# Changing a minibinder against a Clostridium SIS domain

A tyrosine stands out at this binding site, on a target strand that runs beside the binder's C-terminal tail. Nearby, a target helix presents both polar and hydrophobic side chains. The target is an SIS domain-containing protein from Clostridium, possibly just one domain of it, and the binder is a helical miniprotein of 88 residues.

Target sequence: MEIMKERDFYDVFELVEKADKNYVYGSGAVQKNAAKDLKRSMIFGNKLIYVIEGREETNIILDALSSKDIFFLLSLSGNNLFMNEFAQKLKEKDVKIISITQVGNNELASISDISLQFYTHPISVGENKTKLYSTTQFFLINQILLLKYLEYR

Starting binder: SLEENEAKAQAIYDEYKAKIKASGFEAELRIKMLEAEFKDAKKSLKQFPDLGEVILSHFRRNAERILAAKTEEQLNEVIRQQFQPPNQ

Co-folded model of the target and the binder:
């Protein structure tokens, strides 16, 4: 897997075009918003992506998934326990996984068929110097994916 | 060109930094938030030199949201939407 340097995403779009169904799931609140944004964006490219909203829906959909389907998985750290358990179940069914995470070695990226990573820079806030990481890059990546998909097709 | 787009990104950063400083409200924190977005934009400009306008527009919109946060409630909402702790 490579950091997002000079990328045309043809590998992503080859999977998206060959798939029977495309799905997306986000691990937390911002990631769920970014998942909905990806669906909205790709409609302009005439590609339907099914948003899976909650954890219960991930369990229900597993029985219907096959190796003909793909899943976009959005996670900041790539180390969320529930997300990575779900990803492992997808791998067991040979569902293709395209993950989007911050740059770095993480479990989700290591088990994904394609791992898209973005740089994010932290800020420190409060007395405890809590580190927070910008997540706006999820939405930029969605825009880039659409624009590159329009070039691809 | 990359040089032109990096100069435009710097100009956006300088503009919004000055406006945030002049506004006074939580200026130190909001400038740190702006700086994080600026650093991310610079990385993106190098990765996608053909998408400079998209990346610059994205950065400007994020800078505007930070500037527009004039109350503690508004700032907390921007933080909730745009910044997260490391996930487990």
């Amino acid at each position: 897997m490579e950091i997002m340097k000079e990328r045309d995403f043809y590998d992503v779009f080859e999977l998206v075009e060959k798939a029977d169904k495309n799905y997306v799931y986000g691990s937390g609140a911002v990631q769920k918003n970014a998942a909905k944004d990806l669906k909205r964006s790709m409609i302009f490219g005439n590609k339907l992506i099914y948003v899976i909203e909650g954890r219960e829906e991930t369990n229900i959909i597993l029985d219907a998934l096959s190796s003909k389907d793909i899943f976009f998985l959005l996670s900041l750290s790539g180390n969320n326990l529930f997300m990575n358990e779900f990803a492992q179940k997808l791998k067991e069914k040979d569902v293709k996984i395209i993950s989007i995470t911050q740059v770095g070695n993480n479990e989700l990226a290591s088990i994904s068929d394609i791992s898209l990573q973005f740089y994010t820079h932290p800020i420190s806030v409060g007395e405890n110097k809590t580190k927070l990481y910008s997540t706006t890059q999820f939405f930029l990546i969605n825009q880039i994916l659409l624009l590159k998909y329009l070039e691809y097709r | 060109s990359l040089e032109e787009n990096e100069a435009k990104a710097q100009a956006i950063y300088d503009e919004y930094k000055a406006k945030i400083k002049a506004s006074g409200f939580e200026a130190e924190l909001r400038i740190k938030m702006l700086e994080a977005e600026f650093k991310d934009a610079k990385k993106s400009l190098k990765q996608f030199p053909d998408l400079g306008e998209v990346i610059l527009s994205h950065f400007r919109r994020n800078a505007e949201r930070i500037l527009a946060a004039k109350t503690e409630e508004q700032l907390n909402e921007v933080i909730r939407q745009q910044f997260q702790p490391p996930n487990q």

All structures and outcomes here come from a prediction model, and real binding may differ. Each mutant is built from, and compared with, the working design, meaning the best binder so far. Changes are always to the binder, and the contact partners named belong to the target.

## 1. H58R/F83Y

Binder His58, in helix 3, hydrogen bonds to the backbone of target Thr136 and touches Leu140. Phe83, in the tail, nestles against target Ile123, Leu132, Tyr133 and Ser134.

The pair is predicted to be damaging. Arg58 trades the Thr136 bond for one to Gln143, while Tyr83 keeps the same neighbors. Its added hydroxyl may suit this largely hydrophobic spot poorly, but either change could be responsible.

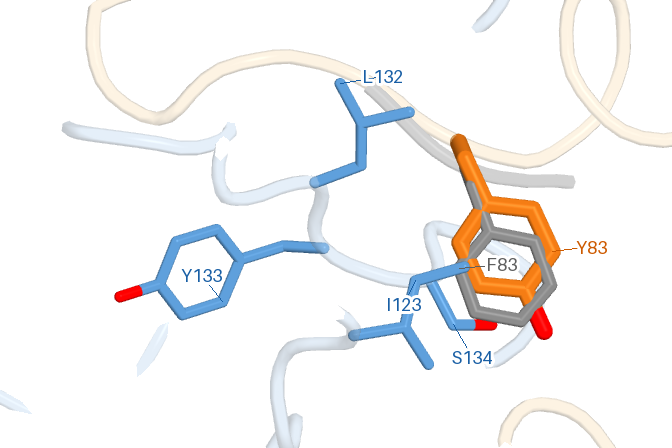
F83Y beside target Ile123, Leu132, Tyr133 and Ser134, with the old side chain gray, the new one orange and the target blue. Only one of the repeated predictions is pictured each time, with dashes for its possible hydrogen bonds; the text follows the consensus of the predictions, so the two can differ.

## 2. L29I/K39L/K43E/N87G

Along helix 2, Leu29 touches target Val125, Lys39 touches His121 and Lys43 touches Tyr119. Asn87 in the tail only grazes Ser77 and Asn80.

These changes are predicted to be tolerated, without gain. Ile29 loosens its contact and Gly87 stays peripheral. Leu39 and Glu43 keep their partners, suggesting that these contacts need no positive charge.

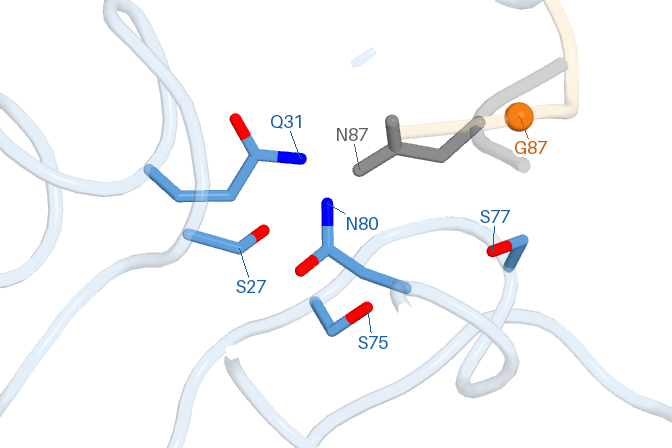
N87G near target Ser77 and Asn80.

## 3. E37D/K39L/Q82A/F83W

Glu37 in helix 2 hydrogen bonds to target Ser134 and Thr136, and Gln82, ending helix 4, bonds through its backbone to Thr135. Lys39 and Phe83 rest on His121 and the Leu132 patch, respectively.

In silico, the mutant matches the working design. Asp37 retains only the Ser134 bond, Leu39 still meets His121, and Ala82 preserves the backbone bonds. Trp83 keeps phenylalanine's partners, so a larger ring seems to fit.

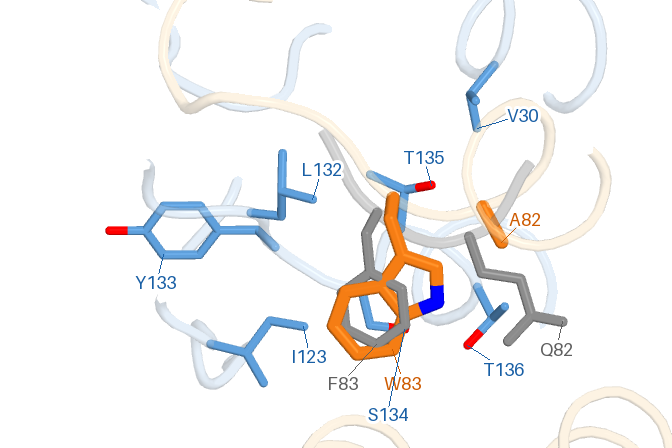
F83W and Q82A against target Ile123 and Leu132 through Thr136.

## 4. K39R/F48M/D50N/Q84M

Lys39 borders target His121. In the loop after helix 2, Phe48 touches Phe9 and Ile144, and Asp50 forms a salt bridge with Lys148. Gln84 in the tail contacts Val30 and Thr135 and hydrogen bonds to Gln31.

Weaker binding is predicted. Arg39 keeps its contact, but Met48 loses Phe9, Asn50 swaps the salt bridge for a hydrogen bond to Glu6, and Met84 gives up Val30 and the Gln31 bond. Any of these losses could contribute.

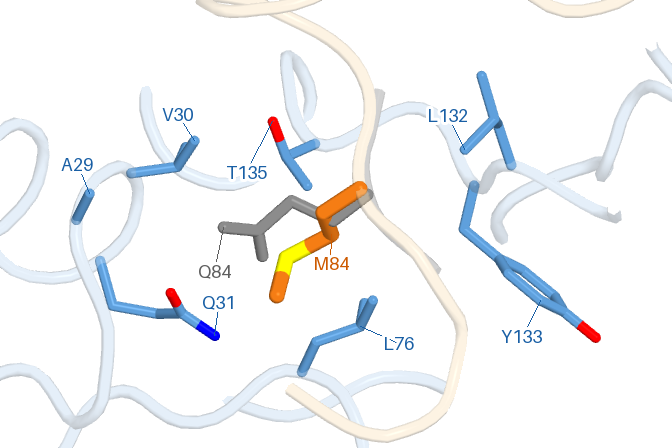
Q84M among target Val30, Gln31, Leu76 and Thr135.

## 5. A36S/H58L/F83M/Q84H

Ala36 in helix 2 lies against target His121. His58 bonds to Thr136, Phe83 covers the Leu132 patch, and Gln84 reaches Val30 and Gln31.

This mutant underperforms badly in silico. Ser36 gains a bond to the His121 backbone, while Leu58 loses Thr136 and His84 shifts from Val30 toward Leu76. Met83 keeps its neighbors, though a flexible chain may fill the space less well than a ring.

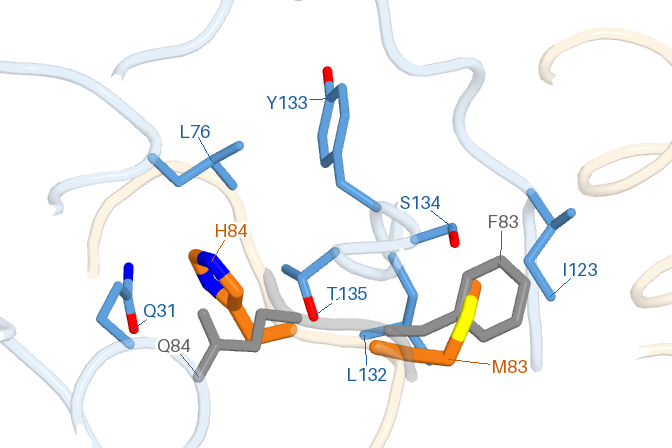
Q84H and F83M with target Gln31, Leu76, Ile123 and Tyr133.

## 6. E37L/F48D/I55F/H58Y

Glu37 and His58 both bond to target Thr136, Phe48 touches Phe9 and Ile144, and Ile55 in helix 3 meets Leu140.

The combination is predicted to destabilize the complex. Phe55 adds Ile144 and Tyr58 adds Phe139, but Leu37 forms no hydrogen bonds and Asp48 leaves its hydrophobic partners. The salt bridge from binder Asp50 also disappears. Replacing an aromatic contact with a charge is a plausible cost.

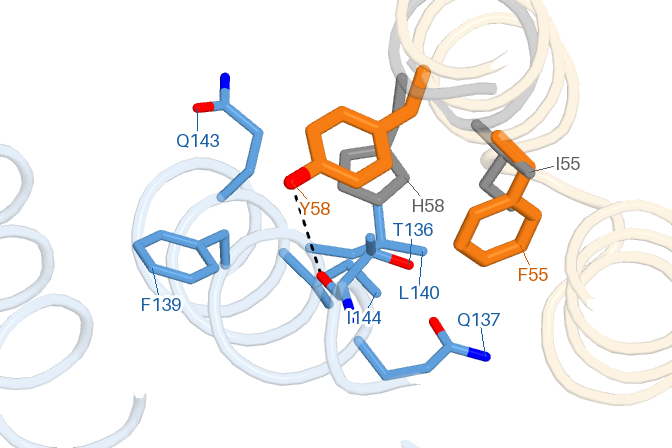
H58Y and I55F along target Thr136, Phe139, Leu140 and Ile144.

## 7. L29F/F48K/Q81L/F83Y

Leu29 touches target Val125, and Gln81 in helix 4 skims Val30 and Thr135. Phe48 and Phe83 occupy their patches at Phe9 and Leu132.

The mutant is predicted to bind much more weakly. Phe29 adds Ile123, Leu81 remains marginal and Tyr83 keeps its neighbors. Lys48 abandons Phe9 and Ile144 for the Arg7 backbone. Disturbing both phenylalanines together may explain the size of the drop.

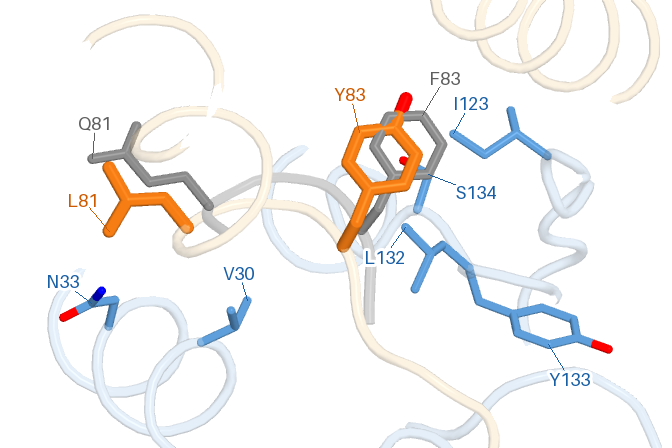
F83Y and Q81L near target Val30, Asn33, Ile123 and Tyr133.

## 8. R61L/Q84W

Arg61 in helix 3 hardly reaches target Gln143. Gln84 touches Val30 and Thr135, with its side chain bonded to Gln31.

The prediction is for weaker binding. Leu61 makes no lasting contact. Trp84 leans on Ala29 and Val30 but loses Gln31 and Thr135, and binder Phe83 slips off Tyr133. The bulky indole may unsettle the tail.

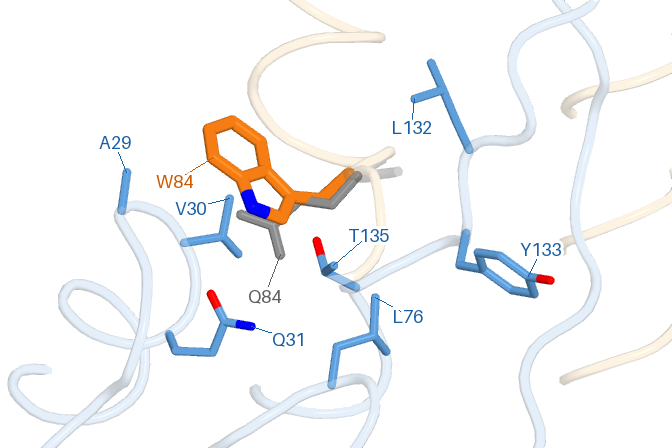
Q84W beside target Ala29, Val30, Gln31 and Thr135.

## 9. K32E/P86L

Lys32 in helix 2 only brushes target Ile123 and Ser124. Pro86 in the tail rests against Tyr133.

Together these changes are predicted to be advantageous, and the mutant becomes the working design. Glu32 settles against Ile123 and bonds to the Ser124 backbone, while Leu86 extends from Tyr133 to Leu76 and Ser77. Binder Met33 and Gln47 also join the interface. Broader contact probably helps, though neither change is tested alone.

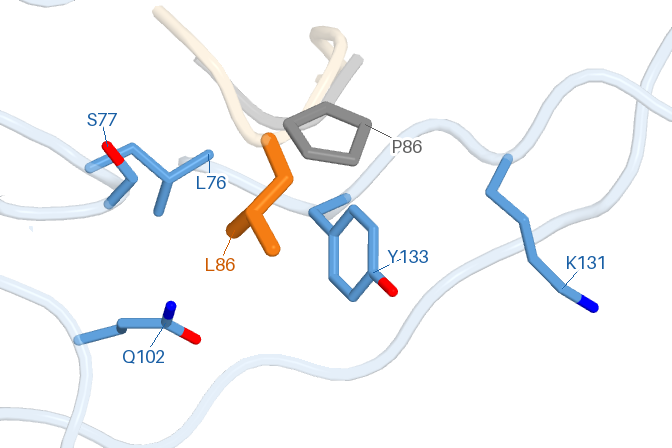
P86L with target Leu76, Ser77 and Tyr133.

## 10. E37N/H58N/R61K/Q82G

Glu37, His58 and Gln82 gather around target Thr136, and Arg61 now bonds to Gln143.

The changes are predicted to be tolerated, leaving the working design in place. Asn37, Asn58 and Lys61 all lose their hydrogen bonds, so those bonds appear dispensable here. Gly82 still bonds to Thr135, an interaction that needs no binder side chain.

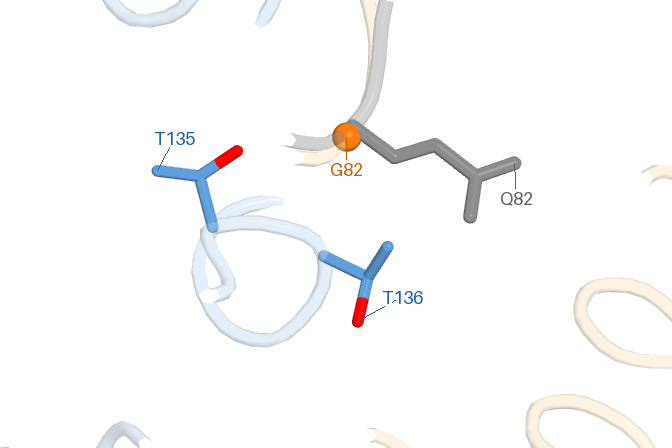
Q82G next to target Thr135 and Thr136.

## 11. L51D/I55V/Q81L/Q82M

Leu51, in the loop before helix 3, touches target Ile144 and Lys148, and Ile55 touches Leu140. Gln81 lies at the margin near Val30, while Gln82 engages Thr135 and Thr136.

This mutant outperforms the working design in silico and replaces it. Asp51 still touches Ile144 and takes over the Lys148 salt bridge from binder Asp50. Val55, Leu81 and Met82 keep their predecessors' contacts. A better placed charge pair could explain the gain, but credit belongs to the set.

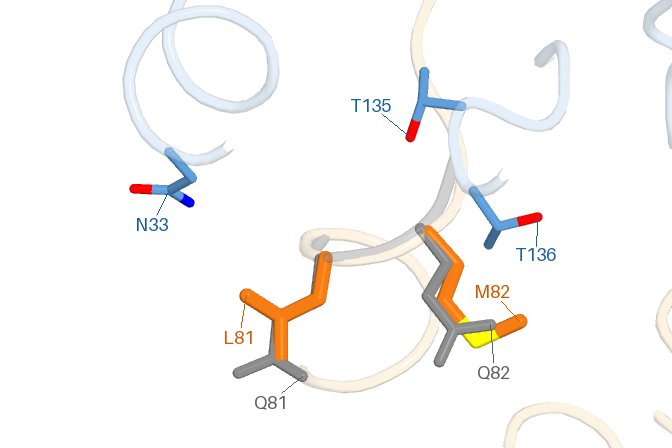
Q82M and Q81L near target Asn33, Thr135 and Thr136.

## 12. A36L/D50E/V54N/F83L

Ala36 faces target His121, Asp50 now lies near the like-charged Glu6, and Val54 in helix 3 touches Gln143 and Leu147. Phe83 spans Ile123 and Leu132 through Ser134.

The set is predicted to be highly damaging. Leu83 loses Tyr133, Asn54 exchanges its packing for a bond to Gln143, and Glu50 presses against Glu6. Leu36 gains neighbors but may crowd helix 2, where binder Glu32 and Asp40 each lose a hydrogen bond.

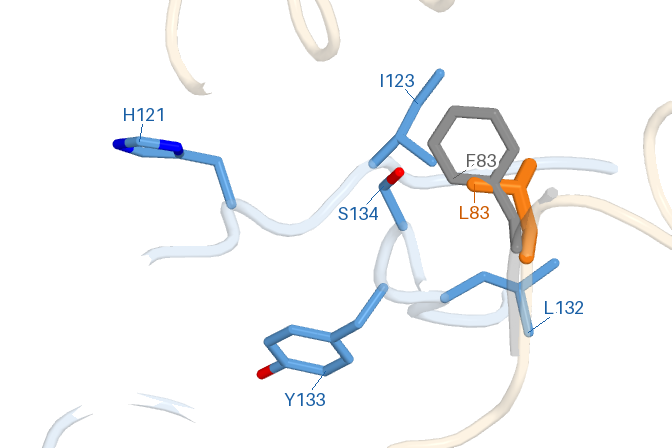
F83L against target Ile123, Leu132, Tyr133 and Ser134.

## 13. E32H/E37I/L86E/Q88N

Glu32 bonds to target Ser124, and Glu37 to Ser134 and Thr136. Leu86 touches Leu76, Ser77 and Tyr133, while terminal Gln88 hovers near Ser77.

No clear difference in binding is predicted. His32 reproduces glutamate's contacts, Ile37 has no stable partner, Glu86 keeps only Tyr133, and Asn88 stays peripheral. The contacts do not explain why these losses cost so little.

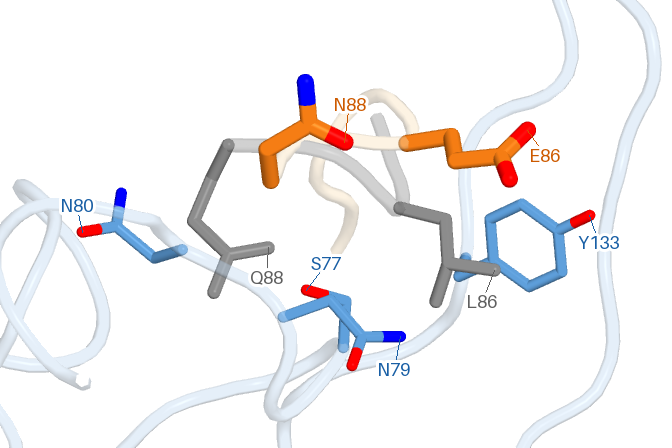
Q88N and L86E near target Ser77, Asn80 and Tyr133, with the old binder laid onto the new pose.

## 14. E32N/K46Y/R80Q/L81E

Glu32 engages target Ile123 and Ser124, and Lys46 in helix 2 touches Met4. Arg80 and Leu81 in helix 4 make only glancing contact around Val30.

The mutant performs on a par with the working design in silico. Asn32 loses the Ser124 bond, Tyr46 moves to Ile3, and Gln80 and Glu81 remain marginal. These rim positions seem permissive.

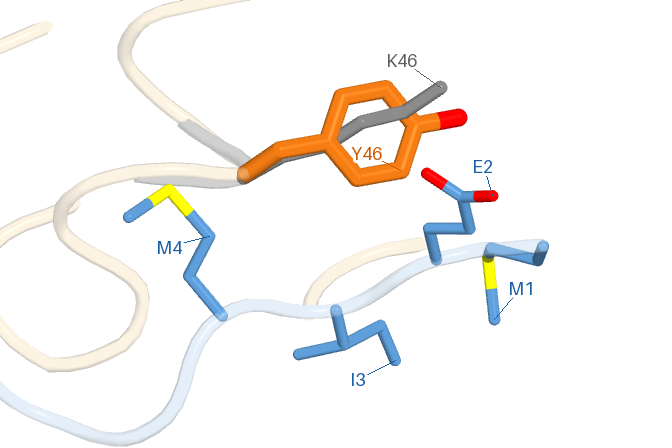
K46Y beside target Ile3 and Met4.

## 15. E37L/K39G/H58F/F83L

Glu37 and His58 bond to target Thr136, Lys39 touches His121, and Phe83 lies against the Tyr133 strand.

These changes are predicted to destabilize the complex severely. Leu37 and Phe58 lose their hydrogen bonds, Gly39 almost leaves His121, and Leu83 again misses Tyr133. Since mutant 10 sheds the same bonds harmlessly, suspicion falls more on the lost packing, or on a helix weakened by glycine.

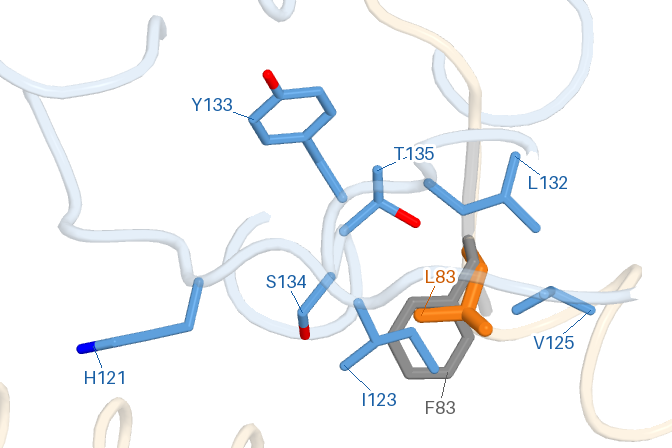
F83L with target Ile123, Leu132 and Tyr133.

## 16. R61K/F83V

Arg61 makes only faint contact with target Gln143, whereas Phe83 touches Ile123, Leu132, Tyr133 and Ser134.

The mutant is predicted to bind more weakly. Lys61 has no regular partner, and the short Val83 loses Ile123 and Ser134. R61K is tolerated within mutant 10, so the missing ring is the likelier cause.

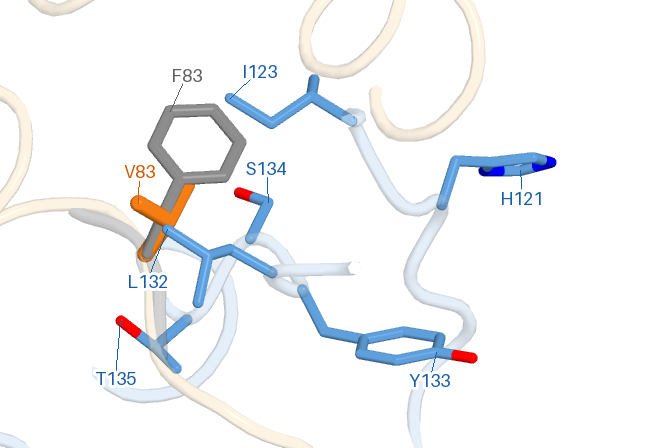
F83V amid target Ile123, Leu132, Tyr133 and Ser134.

## 17. F48V/L86R

Phe48 bridges target Phe9 and Ile144, and Leu86 touches Leu76, Ser77 and Tyr133.

The pair underperforms in silico. Arg86 bonds to Gln102 and Tyr133 but leaves Leu76 and Ser77, and Val48 no longer reaches Phe9. Glutamate at 86 loses the same packing in mutant 13 without evident cost, which points tentatively to position 48.

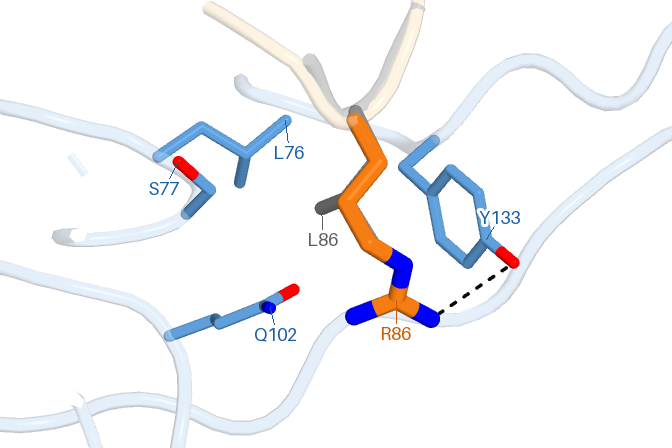
L86R among target Leu76, Ser77, Gln102 and Tyr133.

## What the target wants from a binder

The best design is mutant 11, which carries K32E/L51D/I55V/Q81L/Q82M/P86L. It outperforms the starting binder in silico, and its interface is predicted with confidence.

Final binder: SLEENEAKAQAIYDEYKAKIKASGFEAELRIEMLEAEFKDAKKSLKQFPDDGEVVLSHFRRNAERILAAKTEEQLNEVIRLMFQPLNQ

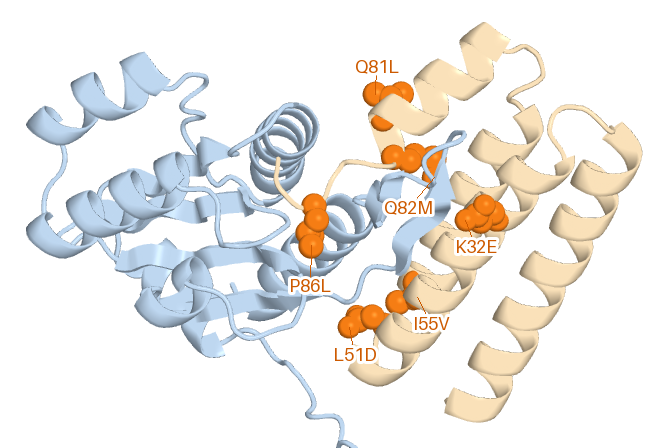
The final complex, with the target pale blue, the binder pale orange and the side chains that differ from the start as orange spheres.

The predictions favor two aromatic anchors on the binder. Phe83 covers target Ile123 and Leu132 through Ser134, and tryptophan is its only replacement in a tolerated mutant. Phe48 joins target Phe9 and Ile144, and every mutant replacing it fares worse, although always with other changes present.

The binder's backbone at 82 and 84 bonds to target Thr135 and Tyr133. Position 82 accepts varied side chains, while 84 does best as glutamine. Between the anchors, the favored design places small hydrophobic residues at binder positions 36, 54 and 55, and histidine at 58, where asparagine also appears acceptable. Binder Asp40, never changed, bonds to target His121.

The predicted gains come with an aspartate at 51 facing target Lys148, a leucine at 86 reaching target Leu76, and a glutamate at 32, though the last two appear replaceable. The predictions argue against aliphatic residues or tyrosine at 83, shortened or charged side chains at 48, and bulky ones at 84.